# Point mutants of a nanobody designed against a KEOPS Pcc1-like subunit

The target is the Pcc1-like subunit of the KEOPS complex from Methanosarcinales.

Target sequence: MKLSSESVILMDDPEAVYRSILPELESTVTDRSSVDVEVRESSLVMRVSSDDIISMRSTLNTWLRLIQIAHDVCVVGRSAFKGA

Starting nanobody (VHH), numbered sequentially: EVQLVESGGGLVQPGGSLTLSCAASGFTFSNYVMAWYRQAPGKKRELVAGITPRGRTVYMDSVKGRFTISRDNAKNSVYLQMNSLRAEDTAVYYCATDLGGYGGIVVNDPDLLWGQGTLVTVSS

Here is the predicted structure of the unmutated complex.
């Protein structure tokens, strides 16, 4: 049985966050679950397909945390360059 | 203590206008995406509009051109200007944010921080 989920994440710099996570997206594809991330004007859309609810929850938690870390890094980088 | 307090709801005639306000406290307001959601009786809570720290906005299709979200970071406040109101806009309106640190709002996340809500009734 395949489960699917779509998460829409509103944010200022979705393209910068996407670029930060892109290497992980390319390197972590598995047969049990798949993750697709689409960049929109003011959001990221993450779609997860998984074999079961445990795999779905694990995949969602992992990727939402990676997105959070990437965003925090982008925010710090923006602040460091503004004063120049 | 973190709080969101909505105000400005009331009874209004179809075609009328209303401005909702949300006062935020207890967190660095200017860093967070803010949103308005609404819930009509017997219906699921739905996103109405969102605004990012730099002022990028999104709207649900049924309110585009009628509603405007705005923010004032100096006053830690977010607003929803509602024009051309319809009976279908009757709902409790909630101000929301996500303090979980995703750098944004996951639109369908049930664990957002919410205010108490303010009732908007559109009726003749």
């Amino acid at each position: 049985m395949k489960l699917s989920s779509e998460s829409v994440i509103l944010m200022d710099d979705p393209e910068a966050v996407y670029r930060s996570i892109l290497p992980e997206l390319e390197s972590t594809v598995t047969d049990r679950s798949s993750v697709d991330v689409e960049v929109r004007e003011s959001s990221l859309v993450m779609r997860v397909s998984s074999d079961d609810i445990i795999s779905m929850r694990s995949t969602l938690n992992t990727w939402l945390r990676l997105i959070q870390i990437a965003h925090d890094v982008c925010v710090v980088g923006r602040s460091a360059f503004k004063g120049a | 203590e973190v709080q969101l307090v909505e105000s400005g709801g009331g009874l209004v005639q179809p075609g009328g206008s209303l401005t909702l306000s949300c006062a935020a406290s207890g967190f660095t307001f200017s860093n967070y995406v803010m949103a308005w959601y609404r819930q009509a009786p017997g219906k699921k809570r739905e996103l109405v509009a969102g605004i990012t720290p730099r002022g990028r906005t999104v709207y649900m299709d049924s309110v585009k051109g009628r509603f405007t979200i705005s923010r004032d970071n100096a006053k830690n406040s977010v607003y929803l200007q509602m024009n051309s109101l319809r009976a279908e806009d009757t709902a409790v309106y909630y101000c929301a944010t996500d303090l979980g640190g995703y750098g944004g709002i996951v639109v369908n996340d049930p664990d957002l921080l919410w205010g108490q809500g303010t009732l908007v009734t559109v009726s003749s």

All structures and effects on binding are computational predictions, not measurements.

## R54N

In the starting design, R54 of the binder's CDR2 lies against target D12 and hydrogen bonds to it through the backbone. It also forms a salt bridge with target D13 and touches the like-charged target R78. R54N leaves predicted affinity essentially unchanged, so the starting design remains the incumbent, the best design so far.

N54 keeps the contacts with D12 and adds a hydrogen bond to it, but no longer reaches D13 or R78. The new bond and the relief of charge repulsion may offset the lost salt bridge.

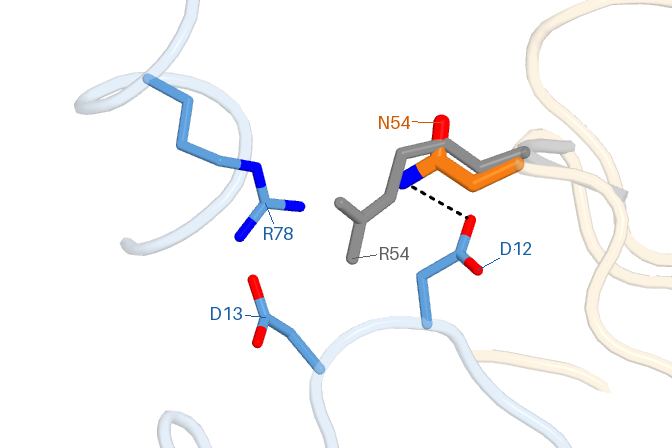
R54N, with the old side chain in gray, the new one in orange and target D12, D13 and R78 in blue. Dashes in these pictures mark polar contacts in a single prediction; the discussion ignores those that don't recur across predictions.

## I105L

Binder I105, in CDR3, forms a backbone-to-backbone hydrogen bond with L10 on a target strand. Changing it to leucine is predicted to strengthen binding, and I105L is carried forward.

L105 preserves the hydrogen bond and also rests against L10. Leucine branches one carbon farther from the backbone than isoleucine does, which probably lets the same hydrophobic bulk fit the target leucine more closely.

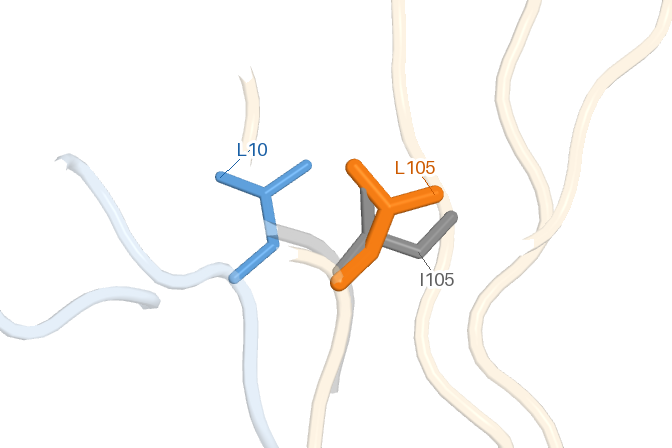
I105L beside target L10.

## G101H

G101H adds an imidazole side chain to a CDR3 glycine whose backbone hydrogen bonds to Q68 on a target helix. The mutant performs about as well as the incumbent in silico and is not retained.

H101 only grazes target L64 and Q68. Its neighbor, binder Y102, picks up a backbone hydrogen bond to Q68 and loses contact with L64. The loop appears to redistribute its interactions with little net gain.

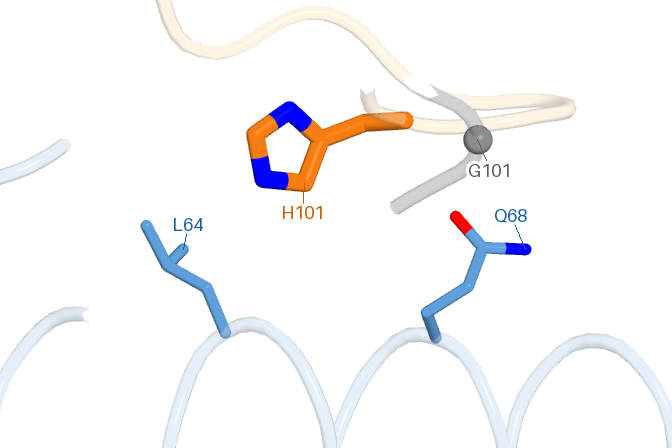
G101H with target L64 and Q68.

## L105F

Binder L105 both pairs with the backbone of target L10 and lies against that residue. With phenylalanine in its place, the nanobody is a poorer predicted binder, so leucine stays.

F105 makes both of the same interactions, and binder R56 gains a contact with target D12, so the contacts alone do not explain the decline. Since leucine fares better than both isoleucine and phenylalanine, the site may select for shape as well as hydrophobicity.

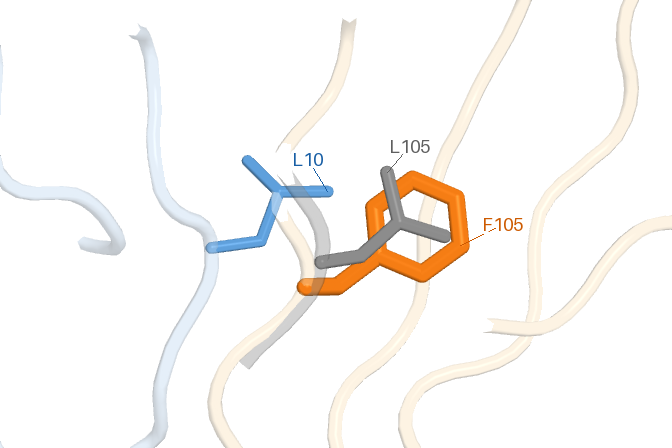
L105F next to target L10.

## G104L

G104, in the binder's CDR3, makes only glancing contact with target I9, L10 and M11. Predicted affinity increases when it becomes leucine, and G104L joins I105L in the incumbent.

L104 contacts target I9 on the strand, M11 in the adjoining loop, and the helical residues I67, Q68 and H71. Binder Y102 gains a backbone hydrogen bond to H71 while losing contact with target L64. The leucine probably fills a largely hydrophobic groove between strand and helix that glycine leaves vacant.

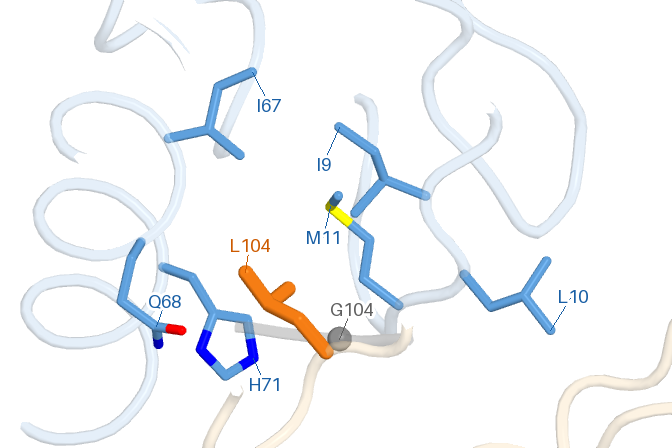
G104L among target I9, L10, M11, I67, Q68 and H71.

## V106I

V106I adds a carbon to a CDR3 valine that sits against I9 on the target strand. The mutation has no appreciable effect on predicted binding, and the incumbent keeps valine.

I106 still touches I9 and extends to target L64, but binder L104 loses its contact with target I67. One hydrophobic contact may simply be traded for another.

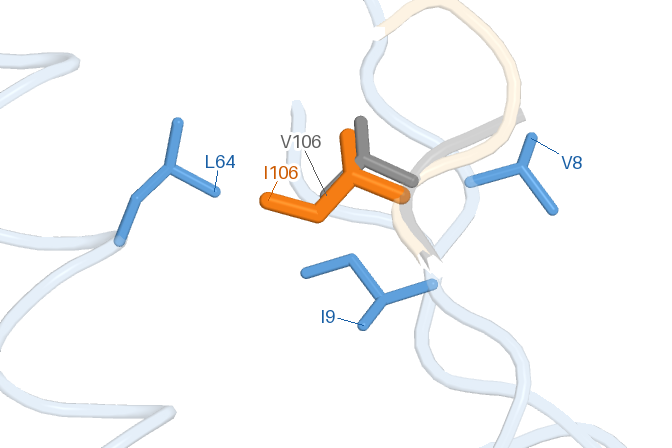
V106I with target V8, I9 and L64.

## G101Y

In the current incumbent, binder G101 only brushes target Q68. The tyrosine mutant outperforms that design in silico and replaces it, so G101Y, G104L and I105L now go forward together.

Y101 lies against L64 on the target helix. Elsewhere, binder R56 loses its hydrogen bond to the backbone of target E41, and binder L104 loses contact with target I67. Covering L64 with an aromatic ring plausibly outweighs these losses. The smaller histidine, tested before G104L was present, scarcely reaches L64, which may be why it brings no comparable gain.

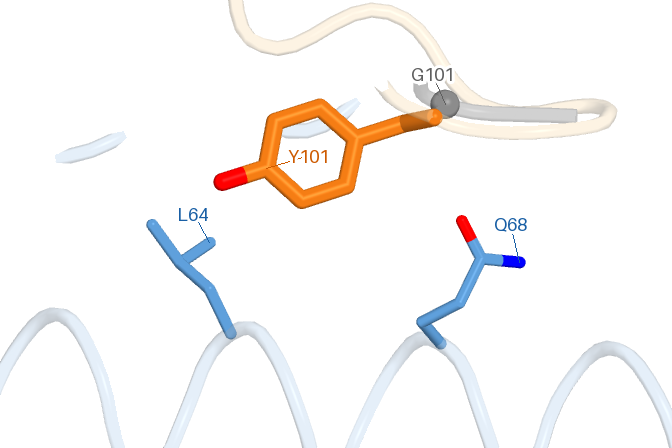
G101Y alongside target L64 and Q68.

## T52R

Binder T52, in CDR2, nestles against the target loop residues M11 and D12 and hydrogen bonds to D12. T52R is predicted to weaken binding greatly and is discarded.

R52 still touches both residues, reaches target S42, and hydrogen bonds to S42 and the M11 backbone. The hydrogen bond to D12 is gone, however, and no salt bridge replaces it despite the opposite charges. A long, charged side chain is probably hard to accommodate where threonine makes a short-range polar contact.

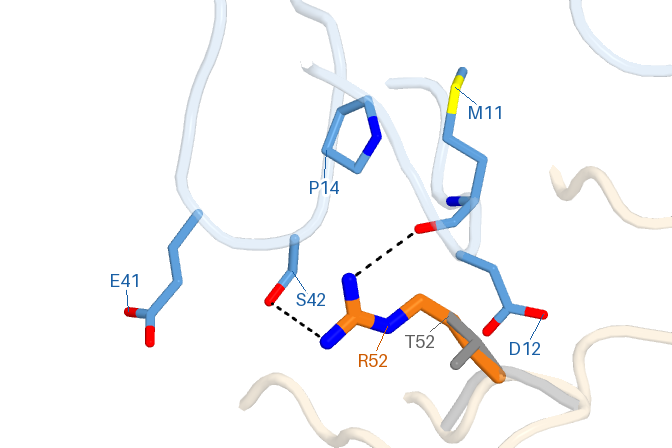
T52R with target M11, D12, P14, E41 and S42.

## T52Y

T52Y puts an aromatic ring in place of the same binder threonine, which touches target M11 and hydrogen bonds to target D12. The mutant is expected to be a weaker binder than the incumbent, and T52 is kept.

Y52 spreads over target L10, M11, D12 and S42 and hydrogen bonds to the S42 backbone, while binder V58 loses contact with L10. Like arginine, tyrosine gives up the hydrogen bond to D12. Both results suggest that this bond, the compact size of threonine, or both count for more than a broader contact surface.

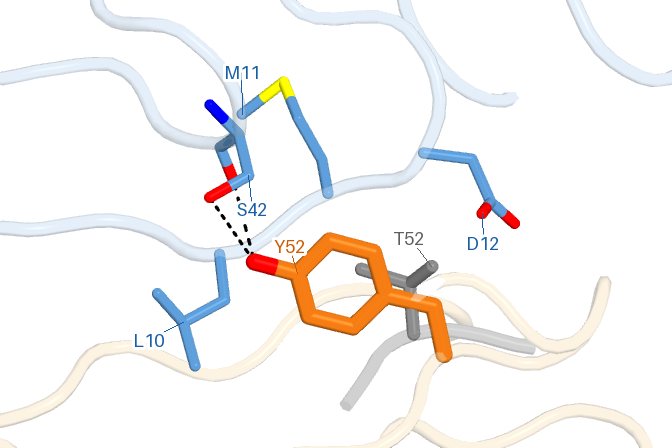
T52Y with target L10, M11, D12 and S42.

## R54D

R54D reverses the charge of the CDR2 arginine that contacts target D12 and R78 and forms a salt bridge with target D13. Predicted affinity stays about level, and the incumbent is unchanged.

D54 keeps the contact and backbone hydrogen bond with D12, but loses the salt bridge and brings a negative charge close to that aspartate. Binder R56 regains its hydrogen bond to the backbone of target E41. Tolerance of a charge reversal suggests that the arginine's attraction to D13 and repulsion from R78 add up to little.

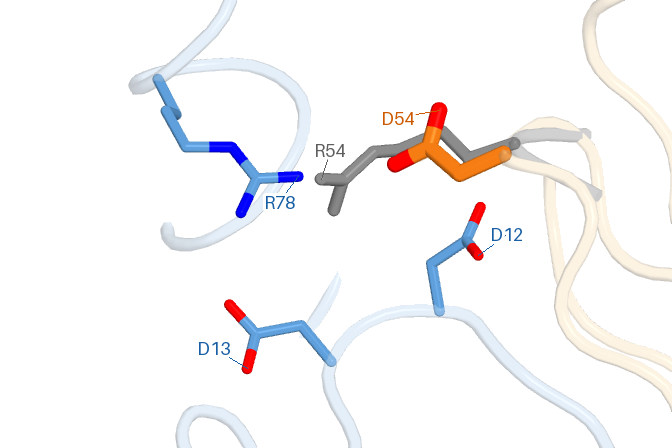
R54D near target D12, D13 and R78.

## G103Y

Binder G103, in CDR3, lies just within reach of target L10, M11 and H71. A tyrosine here underperforms the incumbent by a wide margin in silico and is not adopted.

Y103 rests against H71, and binder Y101 gains a contact with target Q68, neither of which accounts for the drop. Glycine may allow a backbone conformation or a close approach to the target that a large side chain hinders.

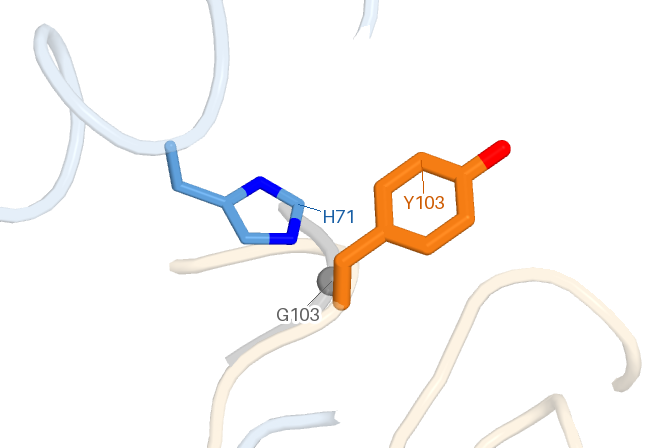
G103Y beside target H71.

## Y102L

Y102, in the binder's CDR3, hydrogen bonds through its backbone to target Q68 and H71. The leucine mutant is on a par with the incumbent as a predicted binder, so tyrosine remains.

L102 keeps the backbone bond to Q68 but not the one to H71. Neither the aromatic ring nor the bond to H71 appears to be essential.

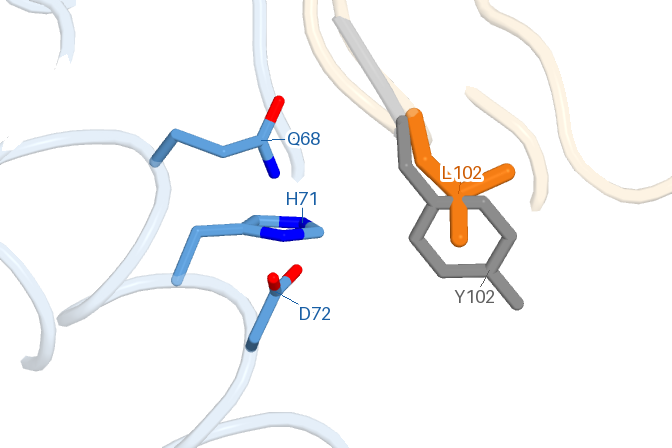
Y102L with target Q68, H71 and D72.

## Y102H

Y102H places a smaller, more polar ring at the same binder position, whose backbone engages target Q68 and H71. Computed binding is much the same as the incumbent's, and the mutation is not carried forward.

H102 preserves both backbone hydrogen bonds. The similar showing of tyrosine, leucine and histidine implies that this position contributes chiefly through its main chain.

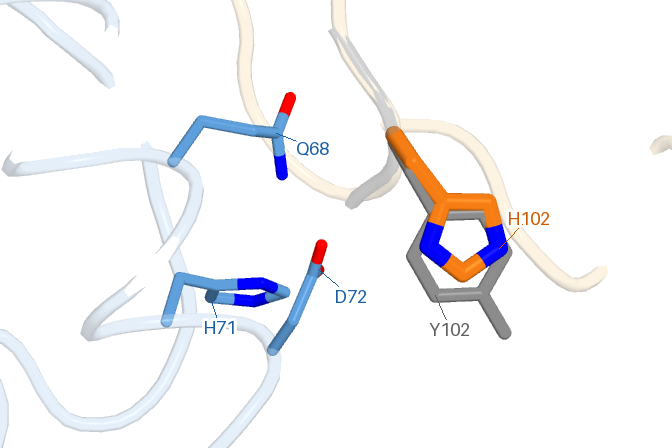
Y102H near target Q68, H71 and D72.

## R54Y

R54Y substitutes an uncharged aromatic residue for the binder arginine that meets target D12, D13 and R78. The mutant neither gains nor loses appreciably in silico, and R54 stays.

Y54 touches target D12 and S79 and retains the backbone hydrogen bond to D12. Binder R56 gains a contact with D12 and a hydrogen bond to the backbone of target E41. Arginine, asparagine, aspartate and tyrosine all share the backbone bond and contact with D12, which probably explains why they are interchangeable here.

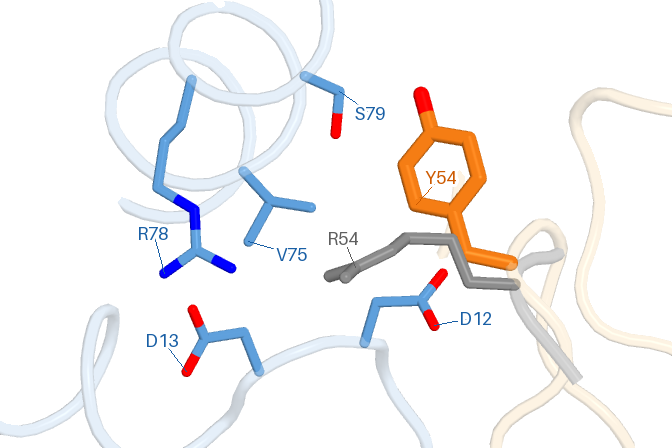
R54Y with target D12, D13, V75, R78 and S79.

## G103R

G103R introduces a long, flexible, charged side chain at the CDR3 glycine that skims target L10, M11 and H71. Predicted affinity decreases, and the incumbent keeps glycine.

R103 lies against H71, as tyrosine does, and again the contacts offer no clear cause. The penalty is smaller than for tyrosine, but a loss with two such different residues points to a steric or conformational preference for glycine. Small side chains remain untested here.

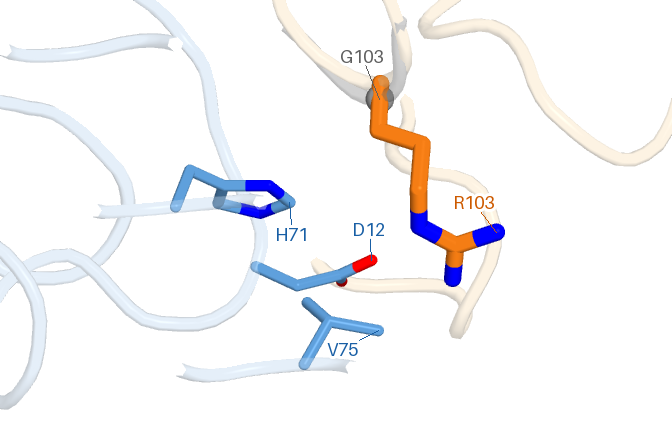
G103R with target D12, H71 and V75.

## L104K

Binder L104 sits between the target's strand and helix, in contact with I9, M11, Q68 and H71. Changing it to lysine gives a far poorer predicted binder, so leucine is retained.

K104 occupies much the same site, touching target I9, M11, I67 and Q68, but forms no salt bridge or hydrogen bond. The likely cost is burial of an unpaired charge among mostly nonpolar residues. Gains elsewhere do not compensate: binder R56 forms a salt bridge with target E15 and a hydrogen bond to the target E41 backbone, and the backbone of binder G103 hydrogen bonds to target H71.

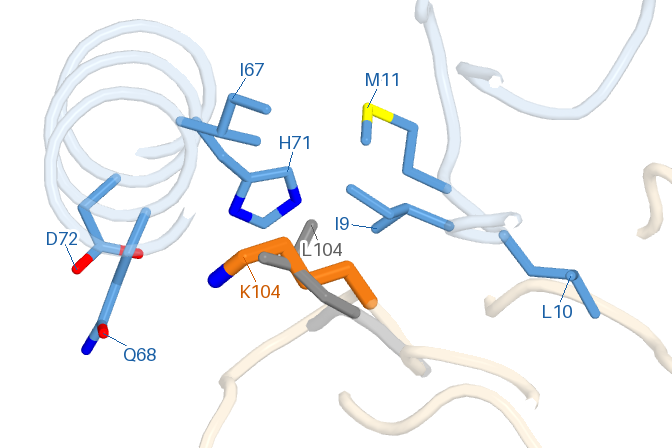
L104K among target I9, L10, M11, I67, Q68, H71 and D72.

## G101Y, G104L and I105L combined

The best design of the series carries G101Y, G104L and I105L, all in CDR3. It is expected to be a much stronger binder than the starting nanobody, and its interface is modelled with confidence.

Final sequence: EVQLVESGGGLVQPGGSLTLSCAASGFTFSNYVMAWYRQAPGKKRELVAGITPRGRTVYMDSVKGRFTISRDNAKNSVYLQMNSLRAEDTAVYYCATDLGYYGLLVVNDPDLLWGQGTLVTVSS

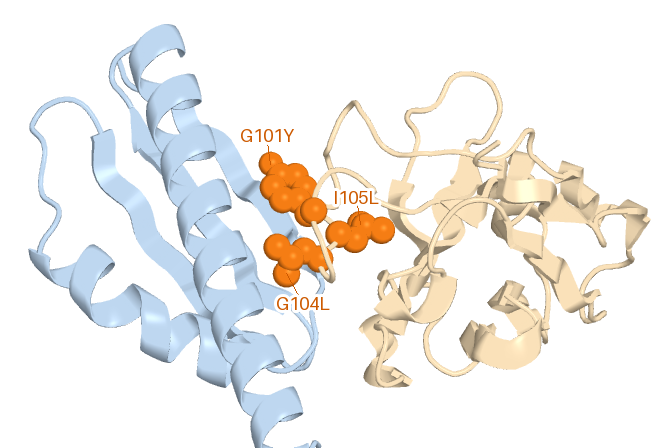
The final complex, with the target in pale blue, the binder in pale orange and the side chains introduced by G101Y, G104L and I105L as orange spheres.

## What the predictions favor against this target

The predictions favor a CDR3 that pairs with the target strand and covers the hydrophobic surface beside it. The backbones of binder L105 and V107 hydrogen bond to those of target L10 and V8, while binder V106 contacts target I9, and binder V33 and V58 also meet L10. Of the residues tested, leucine is preferred at binder position 104, between strand and helix, and at 105, against target L10. Tyrosine is preferred at 101, over target L64, and either valine or isoleucine serves at 106.

At the target loop, the preference is for a compact threonine at binder position 52, hydrogen bonded to target D12. Binder positions 54 and 102 accept varied side chains, with their backbone hydrogen bonds to target D12 and Q68, respectively, preserved in each substitution there.

The predictions disfavor lysine at binder position 104, bulky replacements for T52 or G103, and isoleucine or phenylalanine at 105. Added contacts alone are a poor guide: in this series, predicted affinity rises where a suitably shaped, largely nonpolar side chain meets hydrophobic target surface that the position previously left uncovered.